Designing a nanobody against the UPF0102 protein CVT95_12795

How can a binder cover nonpolar side chains while also satisfying the charged groups around them? That is the problem at this site on CVT95_12795, a UPF0102 protein from Bacteroidota, where helix, strand and loop present a mixture of both. Nothing here comes from the bench: structures and outcomes alike are computed.

Target sequence: MIHKQIIGKKGEQLAVDYLISNNYKICHKNWRKGKDEIDIIALEDDFIIFVEVKTRTSDFFGQPESFVNQRKQENMIRAANAYVEEKDIDKEVRFDIISIILSNNKTSLKHIKDAFNALS

Starting nanobody sequence: QVQLQESGGGLVQAGGSLRLSCATSTHTSSRYSIAWFRQAPGKEREFVAVLRLSDGSTDYANSVKNRFTISRDNAKNTVYLQMNSLKPEDTAVYYCAAGNIRFRSVGPPFFPNWGQGTQVTVSS

The two are predicted to dock like this:
Amino acid sequence: MIHKQIIGKKGEQLAVDYLISNNYKICHKNWRKGKDEIDIIALEDDFIIFVEVKTRTSDFFGQPESFVNQRKQENMIRAANAYVEEKDIDKEVRFDIISIILSNNKTSLKHIKDAFNALS
Amino acid sequence: QVQLQESGGGLVQAGGSLRLSCATSTHTSSRYSIAWFRQAPGKEREFVAVLRLSDGSTDYANSVKNRFTISRDNAKNTVYLQMNSLKPEDTAVYYCAAGNIRFRSVGPPFFPNWGQGTQVTVSS
């Protein structure tokens, strides 16, 4: 397994563990529809939540931790619509980001709820 | 899959009125929202109005609020956009679109189904 893939898998597992510890129910991990993928799909009360996991090894990035470019947002929305139709979900949809920093000295996790609310 | 067809576009003078129609398929369920978008030359598609079929609730872009009204005729499976007090800046191709009501956002990516569009031209 390539080093970047190992870091990504560790970040995704940390995100899953975080969500479970906060009373989310995990529906799917790495759900695919065509070329689109959702990292985590989870349930919280009145919501079905589509989660993007961003894992970094340093906090020196040029972009905000909440940043998901417009193309990625559109891909996630397309995948979420397909999931909701396929599974006949009758819950409100939310898009979240879980940002994780894995460094030699620390691991930190930030859960950004409703991260796509700036979409037009 | 819902099918959408717009009609009612045309040329109108500023201050005038026009009513657009969107014929929806007979298979449209209450889980859908029907929206109008518009695209002026050289501009991105922009949200105009939405009608949520489950409860009849509506929302409008600020630029058209109090001038445009979205409504539905259940007997005809048709959604209307009544456009009053038209301005030259309302000139655009108007699109009808359908999306799942569970998405609160009203941007184009949330509407996977689109009609072909109808031209509205407002002369000064």

Numbering is sequential along each chain and follows no antibody scheme. Every mutation is in the binder and is made on the parent, the best design so far.

Design 1. Phe110Leu alters the CDR3 loop of the starting design, which has no reliable pose from which to read contacts. Is the variant a stronger binder or a weaker one? Prediction: a weaker one, so the parent stays. The pose remains uncertain, though losing the aromatic ring may be the cost.

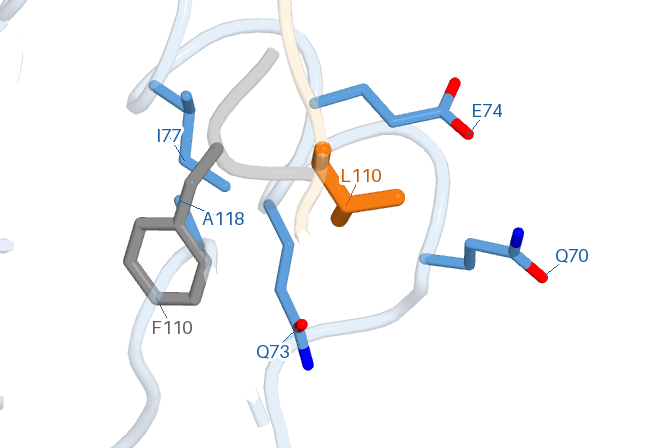
Phe110Leu, with the old binder laid onto the new pose, shows the old side chain in gray, the new in orange and target residues including Glu74 and Ile77 in blue. Dashes in these pictures mark polar contacts in a single prediction; only those that persist from model to model count as bonds in the text.

Design 2. Asn100Thr replaces a CDR3 amide, whose partners are unknown, with a branched alcohol. Does it outperform the parent? Prediction: no, it underperforms and is dropped. Neither design settles on the target, so contacts offer no explanation.

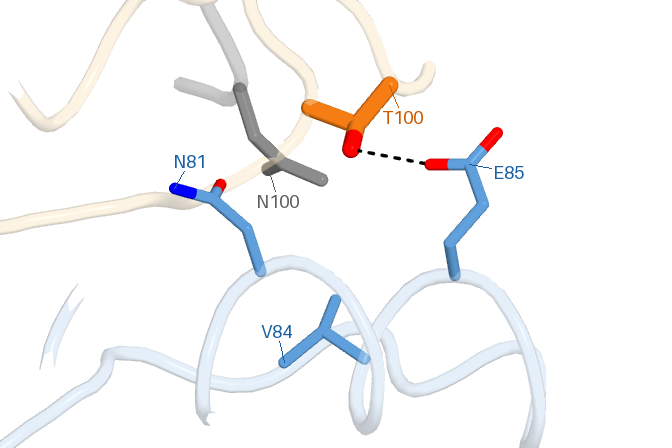
Asn100Thr with target Asn81, Val84 and Glu85.

Design 3. Arg31Gln + Arg104Trp + Pro112Ala changes one CDR1 and two CDR3 residues, none with defined contacts. Does this make a better or a worse binder? Prediction: a worse one, again without a dependable pose, and the parent stands. Two positive charges and a rigid proline go together, so their effects cannot be separated.

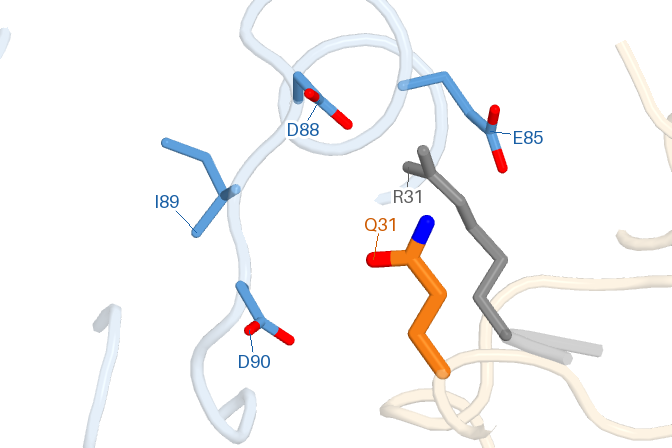
Arg31Gln with target Glu85, Asp88, Ile89 and Asp90.

Design 4. Phe103Ile + Phe110Asn removes two CDR3 rings whose placement is unresolved. Is this the better binder? Prediction: no, it is worse and is set aside. No trustworthy pose emerges; lost aromatic surface at either position could be responsible.

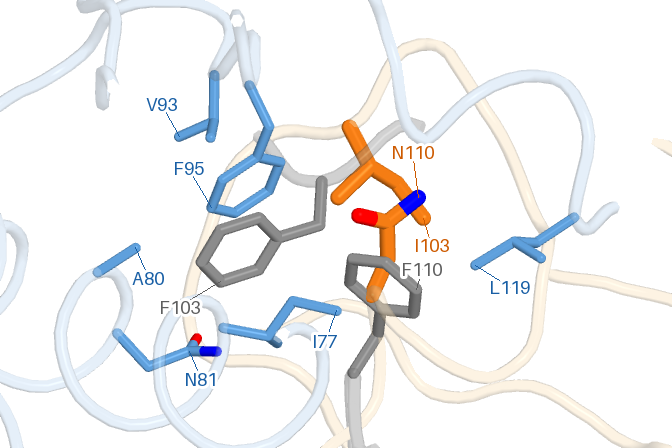
Phe103Ile + Phe110Asn with target Ile77, Ala80, Val93 and Phe95.

Design 5. Phe110Tyr adds a hydroxyl to a ring with no established partner. Is the interaction likely to be reinforced? Prediction: yes, greatly, and this becomes the parent. The binder now takes a defined pose, with Tyr110 against Ile77 on a target helix. A ring with a polar tip may suit a partly exposed nonpolar spot, although no hydrogen bond to the target explains so large a gain.

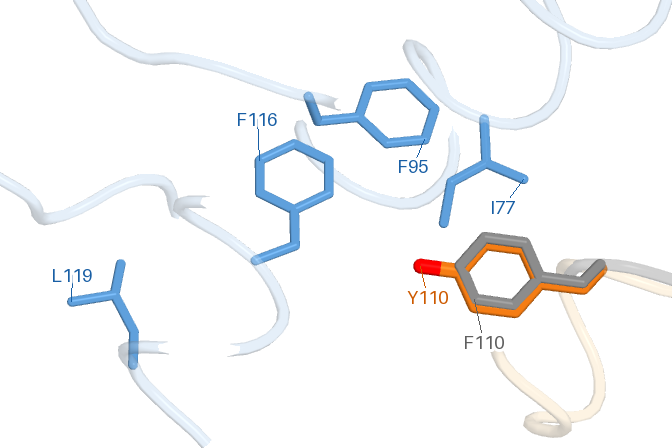
Phe110Tyr with target Ile77, Phe95, Phe116 and Leu119.

Design 6. Asn100Asp + Arg102Ser + Arg104Tyr makes CDR3 more negative. In the parent, Asn100 brushes target Asn81, Val84 and Glu85, and Arg104 grazes target Glu92. Arg102 lies along target Ile89, Asp90 and Lys91, forms a salt bridge with Asp90, and hydrogen-bonds to the backbones of Ile89 and Val93. True or false: affinity rises. Prediction: false; it falls sharply, and the parent stays. The defined pose disappears. Removing two positive charges and adding a negative one plausibly clashes with this acidic surface, but no single mutation can be blamed.

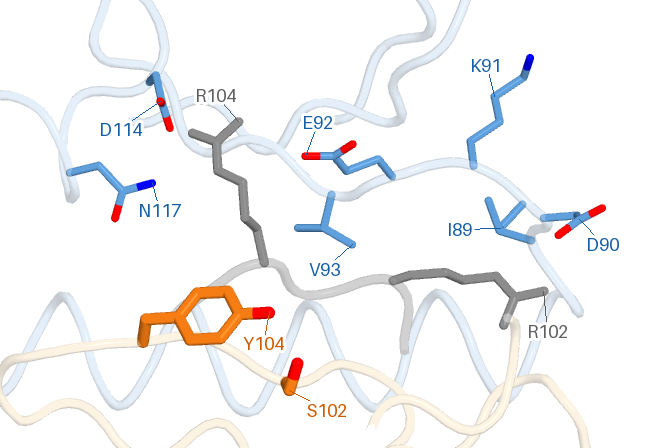
Arg102Ser + Arg104Tyr, laid onto the earlier design's pose, with target Asp90, Glu92 and Asp114.

Design 7. Pro109Ala trims a CDR3 residue resting on target Glu74 and Ile77. Is the result a stronger binder or a weaker one? Prediction: neither; it binds about equally, and the parent is kept. Ala109 meets the same residues more lightly, and binder Arg102 loses its salt bridge to target Asp90. The proline ring appears dispensable.

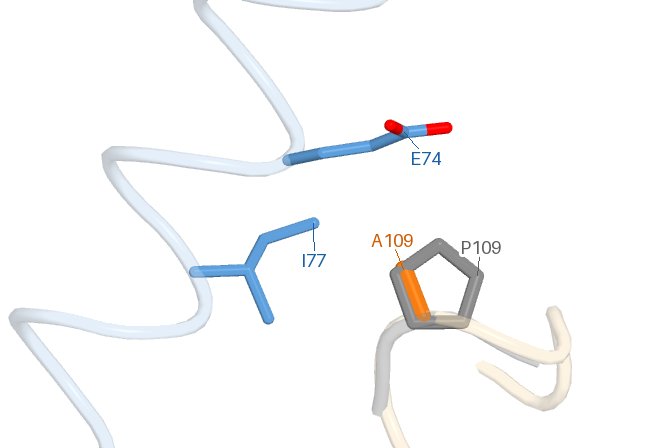
Pro109Ala with target Glu74 and Ile77.

Design 8. Phe103Ile + Arg104Met replaces a ring seated among target Ala80, Asn81, Val93 and Phe95, and an arginine just reaching Glu92. Does it outperform the parent? Prediction: no, it does far worse and is discarded. The binder can no longer be placed reliably. Isoleucine may fill the space between helix and strand poorly, though the lost charge may also matter.

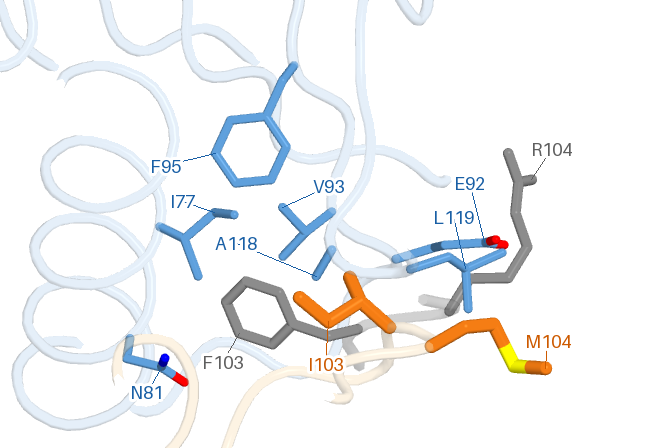
Phe103Ile + Arg104Met with target Asn81, Glu92, Val93 and Phe95.

Design 9. Asn100Phe puts a ring where the amide skims target Asn81, Val84 and Glu85. Would you expect a better or a worse binder? Prediction: a much worse one, so Asn100 stays. The pose becomes uncertain. With threonine also unfavorable earlier, this spot may prefer asparagine's particular shape and polarity.

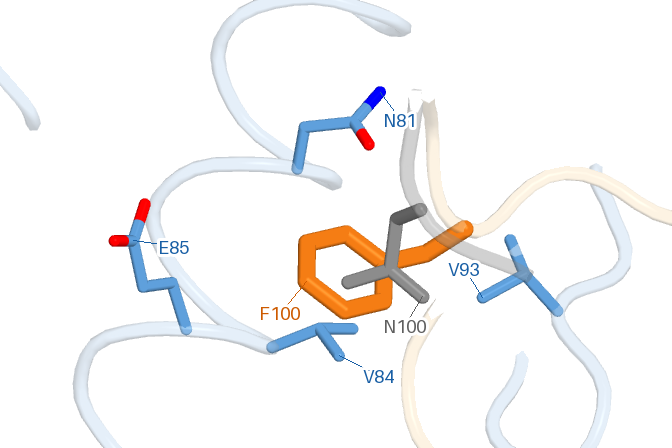
Asn100Phe with target Asn81, Val84, Glu85 and Val93.

Design 10. Ser105Arg + Pro109Thr changes a CDR3 serine hydrogen-bonded to target Asn117 and the proline lying on Glu74 and Ile77. Is this the better binder? Prediction: no, it is far worse, and the parent remains. No clear pose survives. Arginine's bulk or threonine's branching could disturb the loop.

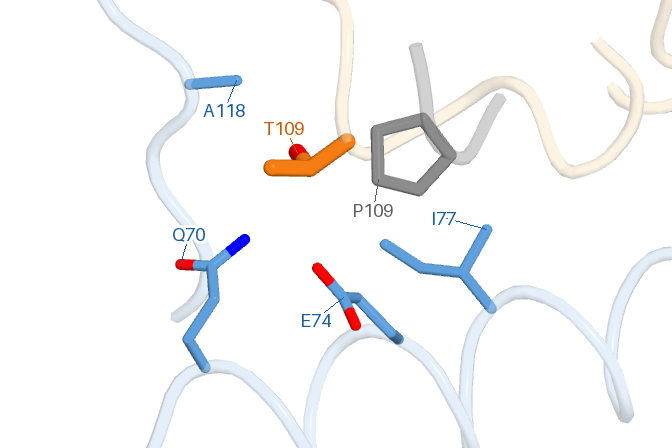
Pro109Thr with target Gln70, Glu74, Ile77 and Ala118.

Design 11. Arg31Lys + Ser105Gly + Pro109Ala shrinks three side chains. Arg31 has no consistent target contact, Ser105 bonds to target Asn117, and Pro109 rests on target Glu74 and Ile77. Is the interaction likely to be reinforced? Prediction: yes, and all three mutations carry forward. Lys31 still lacks a steady partner, Gly105 grazes target Ala118, and Ala109 keeps the proline's partners. Binder Phe103 now also reaches target Val84. A more flexible loop may seat that ring better. Pro109Ala alone is neutral, so the gain seems to need at least one of the other mutations.

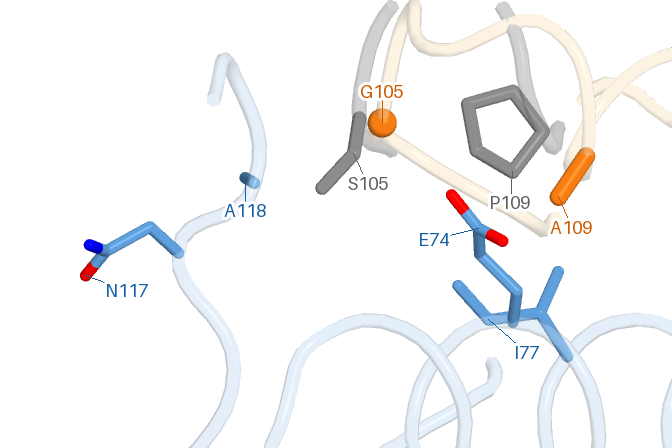
Ser105Gly + Pro109Ala with target Glu74, Ile77, Asn117 and Ala118.

Design 12. Phe103Trp enlarges the ring nestled against target Ala80, Asn81, Val84, Val93 and Phe95. True or false: this boosts affinity. Prediction: false; affinity drops steeply, and Phe103 is retained. The variant has no convincing pose. Indole is probably too large for a hollow that phenylalanine already fits.

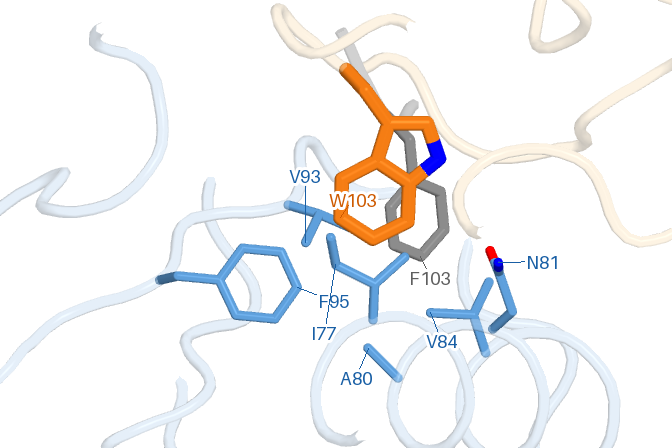
Phe103Trp with target Ala80, Asn81, Val84, Val93 and Phe95.

Design 13. Gly105Val + Ala109Asn enlarges the glycine beside target Ala118 and the alanine on Glu74 and Ile77. Which describes the variant, stronger or weaker? Prediction: much weaker, leaving the parent in place. The pose shifts, with Val105 against target Leu119 and Asn109 only brushing Glu74 and Ile77. Added bulk at either position may push the loop out of its seat.

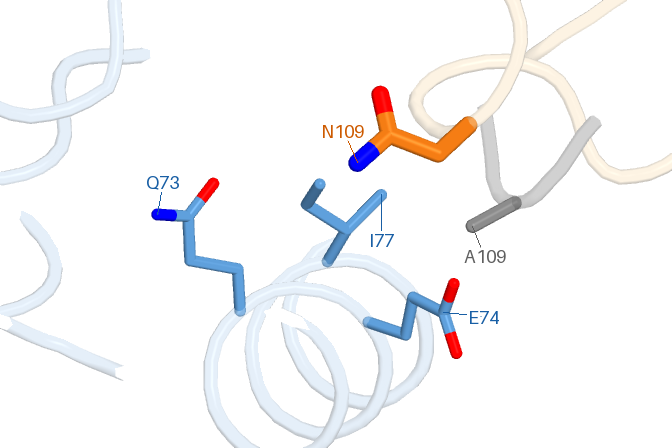
Ala109Asn with target Gln73, Glu74 and Ile77.

Design 14. Ala109Lys puts a long, positive side chain where alanine meets target Glu74 and Ile77. Does it outperform the parent? Prediction: no, it underperforms and is not kept. Lys109 stays on Ile77 and hydrogen-bonds to target Gln73, without pairing with Glu74. Binder Arg102 gives up target Asp90, salt bridge included, and picks up Val84, while binder Phe103 trades Val84 for Ile77. These rearrangements probably outweigh the new bond.

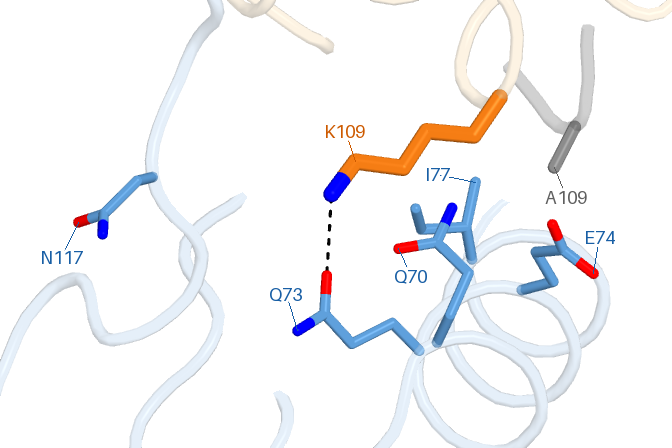
Ala109Lys with target Gln70, Gln73, Glu74 and Ile77.

Design 15. Arg102Asn + Val106Tyr changes two CDR3 residues. Arg102 lies along target Asp90, Lys91 and Glu92, with a salt bridge to Asp90 and a backbone-to-backbone hydrogen bond to Val93; Val106 has no lasting contact. Is the binder made better or worse? Prediction: better, and both mutations are kept. Asn102 hydrogen-bonds to Asp90 and preserves both the backbone bond and the packing against Lys91 and Glu92. Tyr106 finds no steady target partner. A compact amide may fit this strand edge with less loss of freedom, but an indirect effect of tyrosine is also possible.

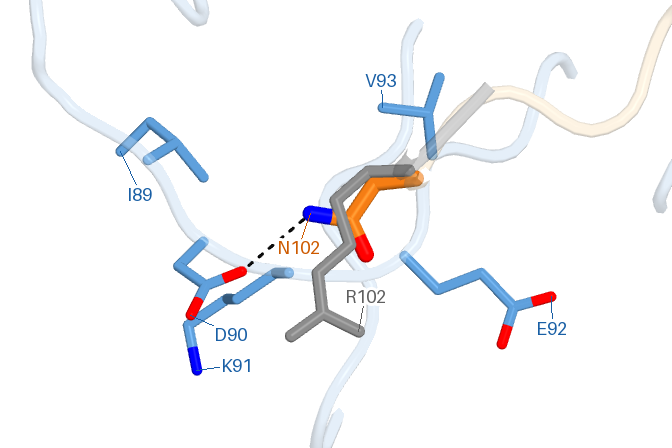
Arg102Asn with target Asp90, Lys91, Glu92 and Val93.

The best design overall is design 15, carrying Arg31Lys + Arg102Asn + Ser105Gly + Val106Tyr + Pro109Ala + Phe110Tyr. It is predicted to bind far better than the start, with moderate confidence in its modelled interface.

Final sequence: QVQLQESGGGLVQAGGSLRLSCATSTHTSSKYSIAWFRQAPGKEREFVAVLRLSDGSTDYANSVKNRFTISRDNAKNTVYLQMNSLKPEDTAVYYCAAGNINFRGYGPAYFPNWGQGTQVTVSS

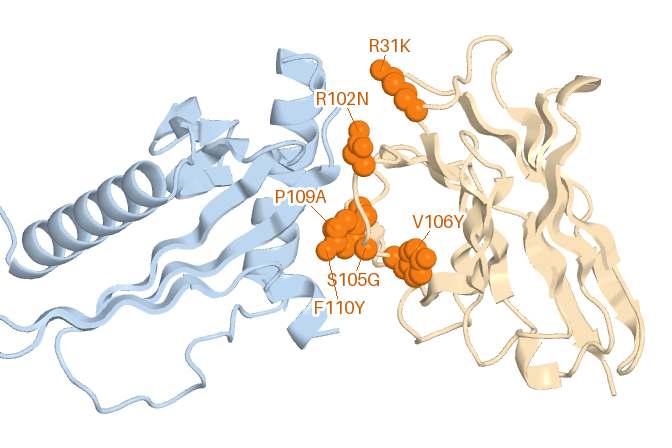
The final complex, with the target pale blue, the binder pale orange and side chains that differ from the start as orange spheres.

What does this target want from a binder? The predictions favor an interface carried by CDR3. Phenylalanine at 103 fits between target Ala80, Asn81 and Val84 on the helix and Val93 and Phe95 on the strand. Tyrosine at 110, the only gain traced to a single mutation, covers target Ile77, while a compact alanine or proline at 109 meets Glu74 and Ile77. Binder Pro112 rests on target Asn81.

At the polar rim, the predictions favor a hydrogen-bond donor at 102 facing target Asp90, with its backbone paired to Val93. Binder Arg104 ends up salt-bridged to target Glu92 and Asp114, though it is never mutated alone. Asparagine appears to suit position 100, and a very small residue 105. The predictions argue against resizing the ring at 103, removing the ring at 110 or placing a long side chain at 109. Less certainly, since the mutations come in groups, they also disfavor bulk at 105 and a markedly more negative loop.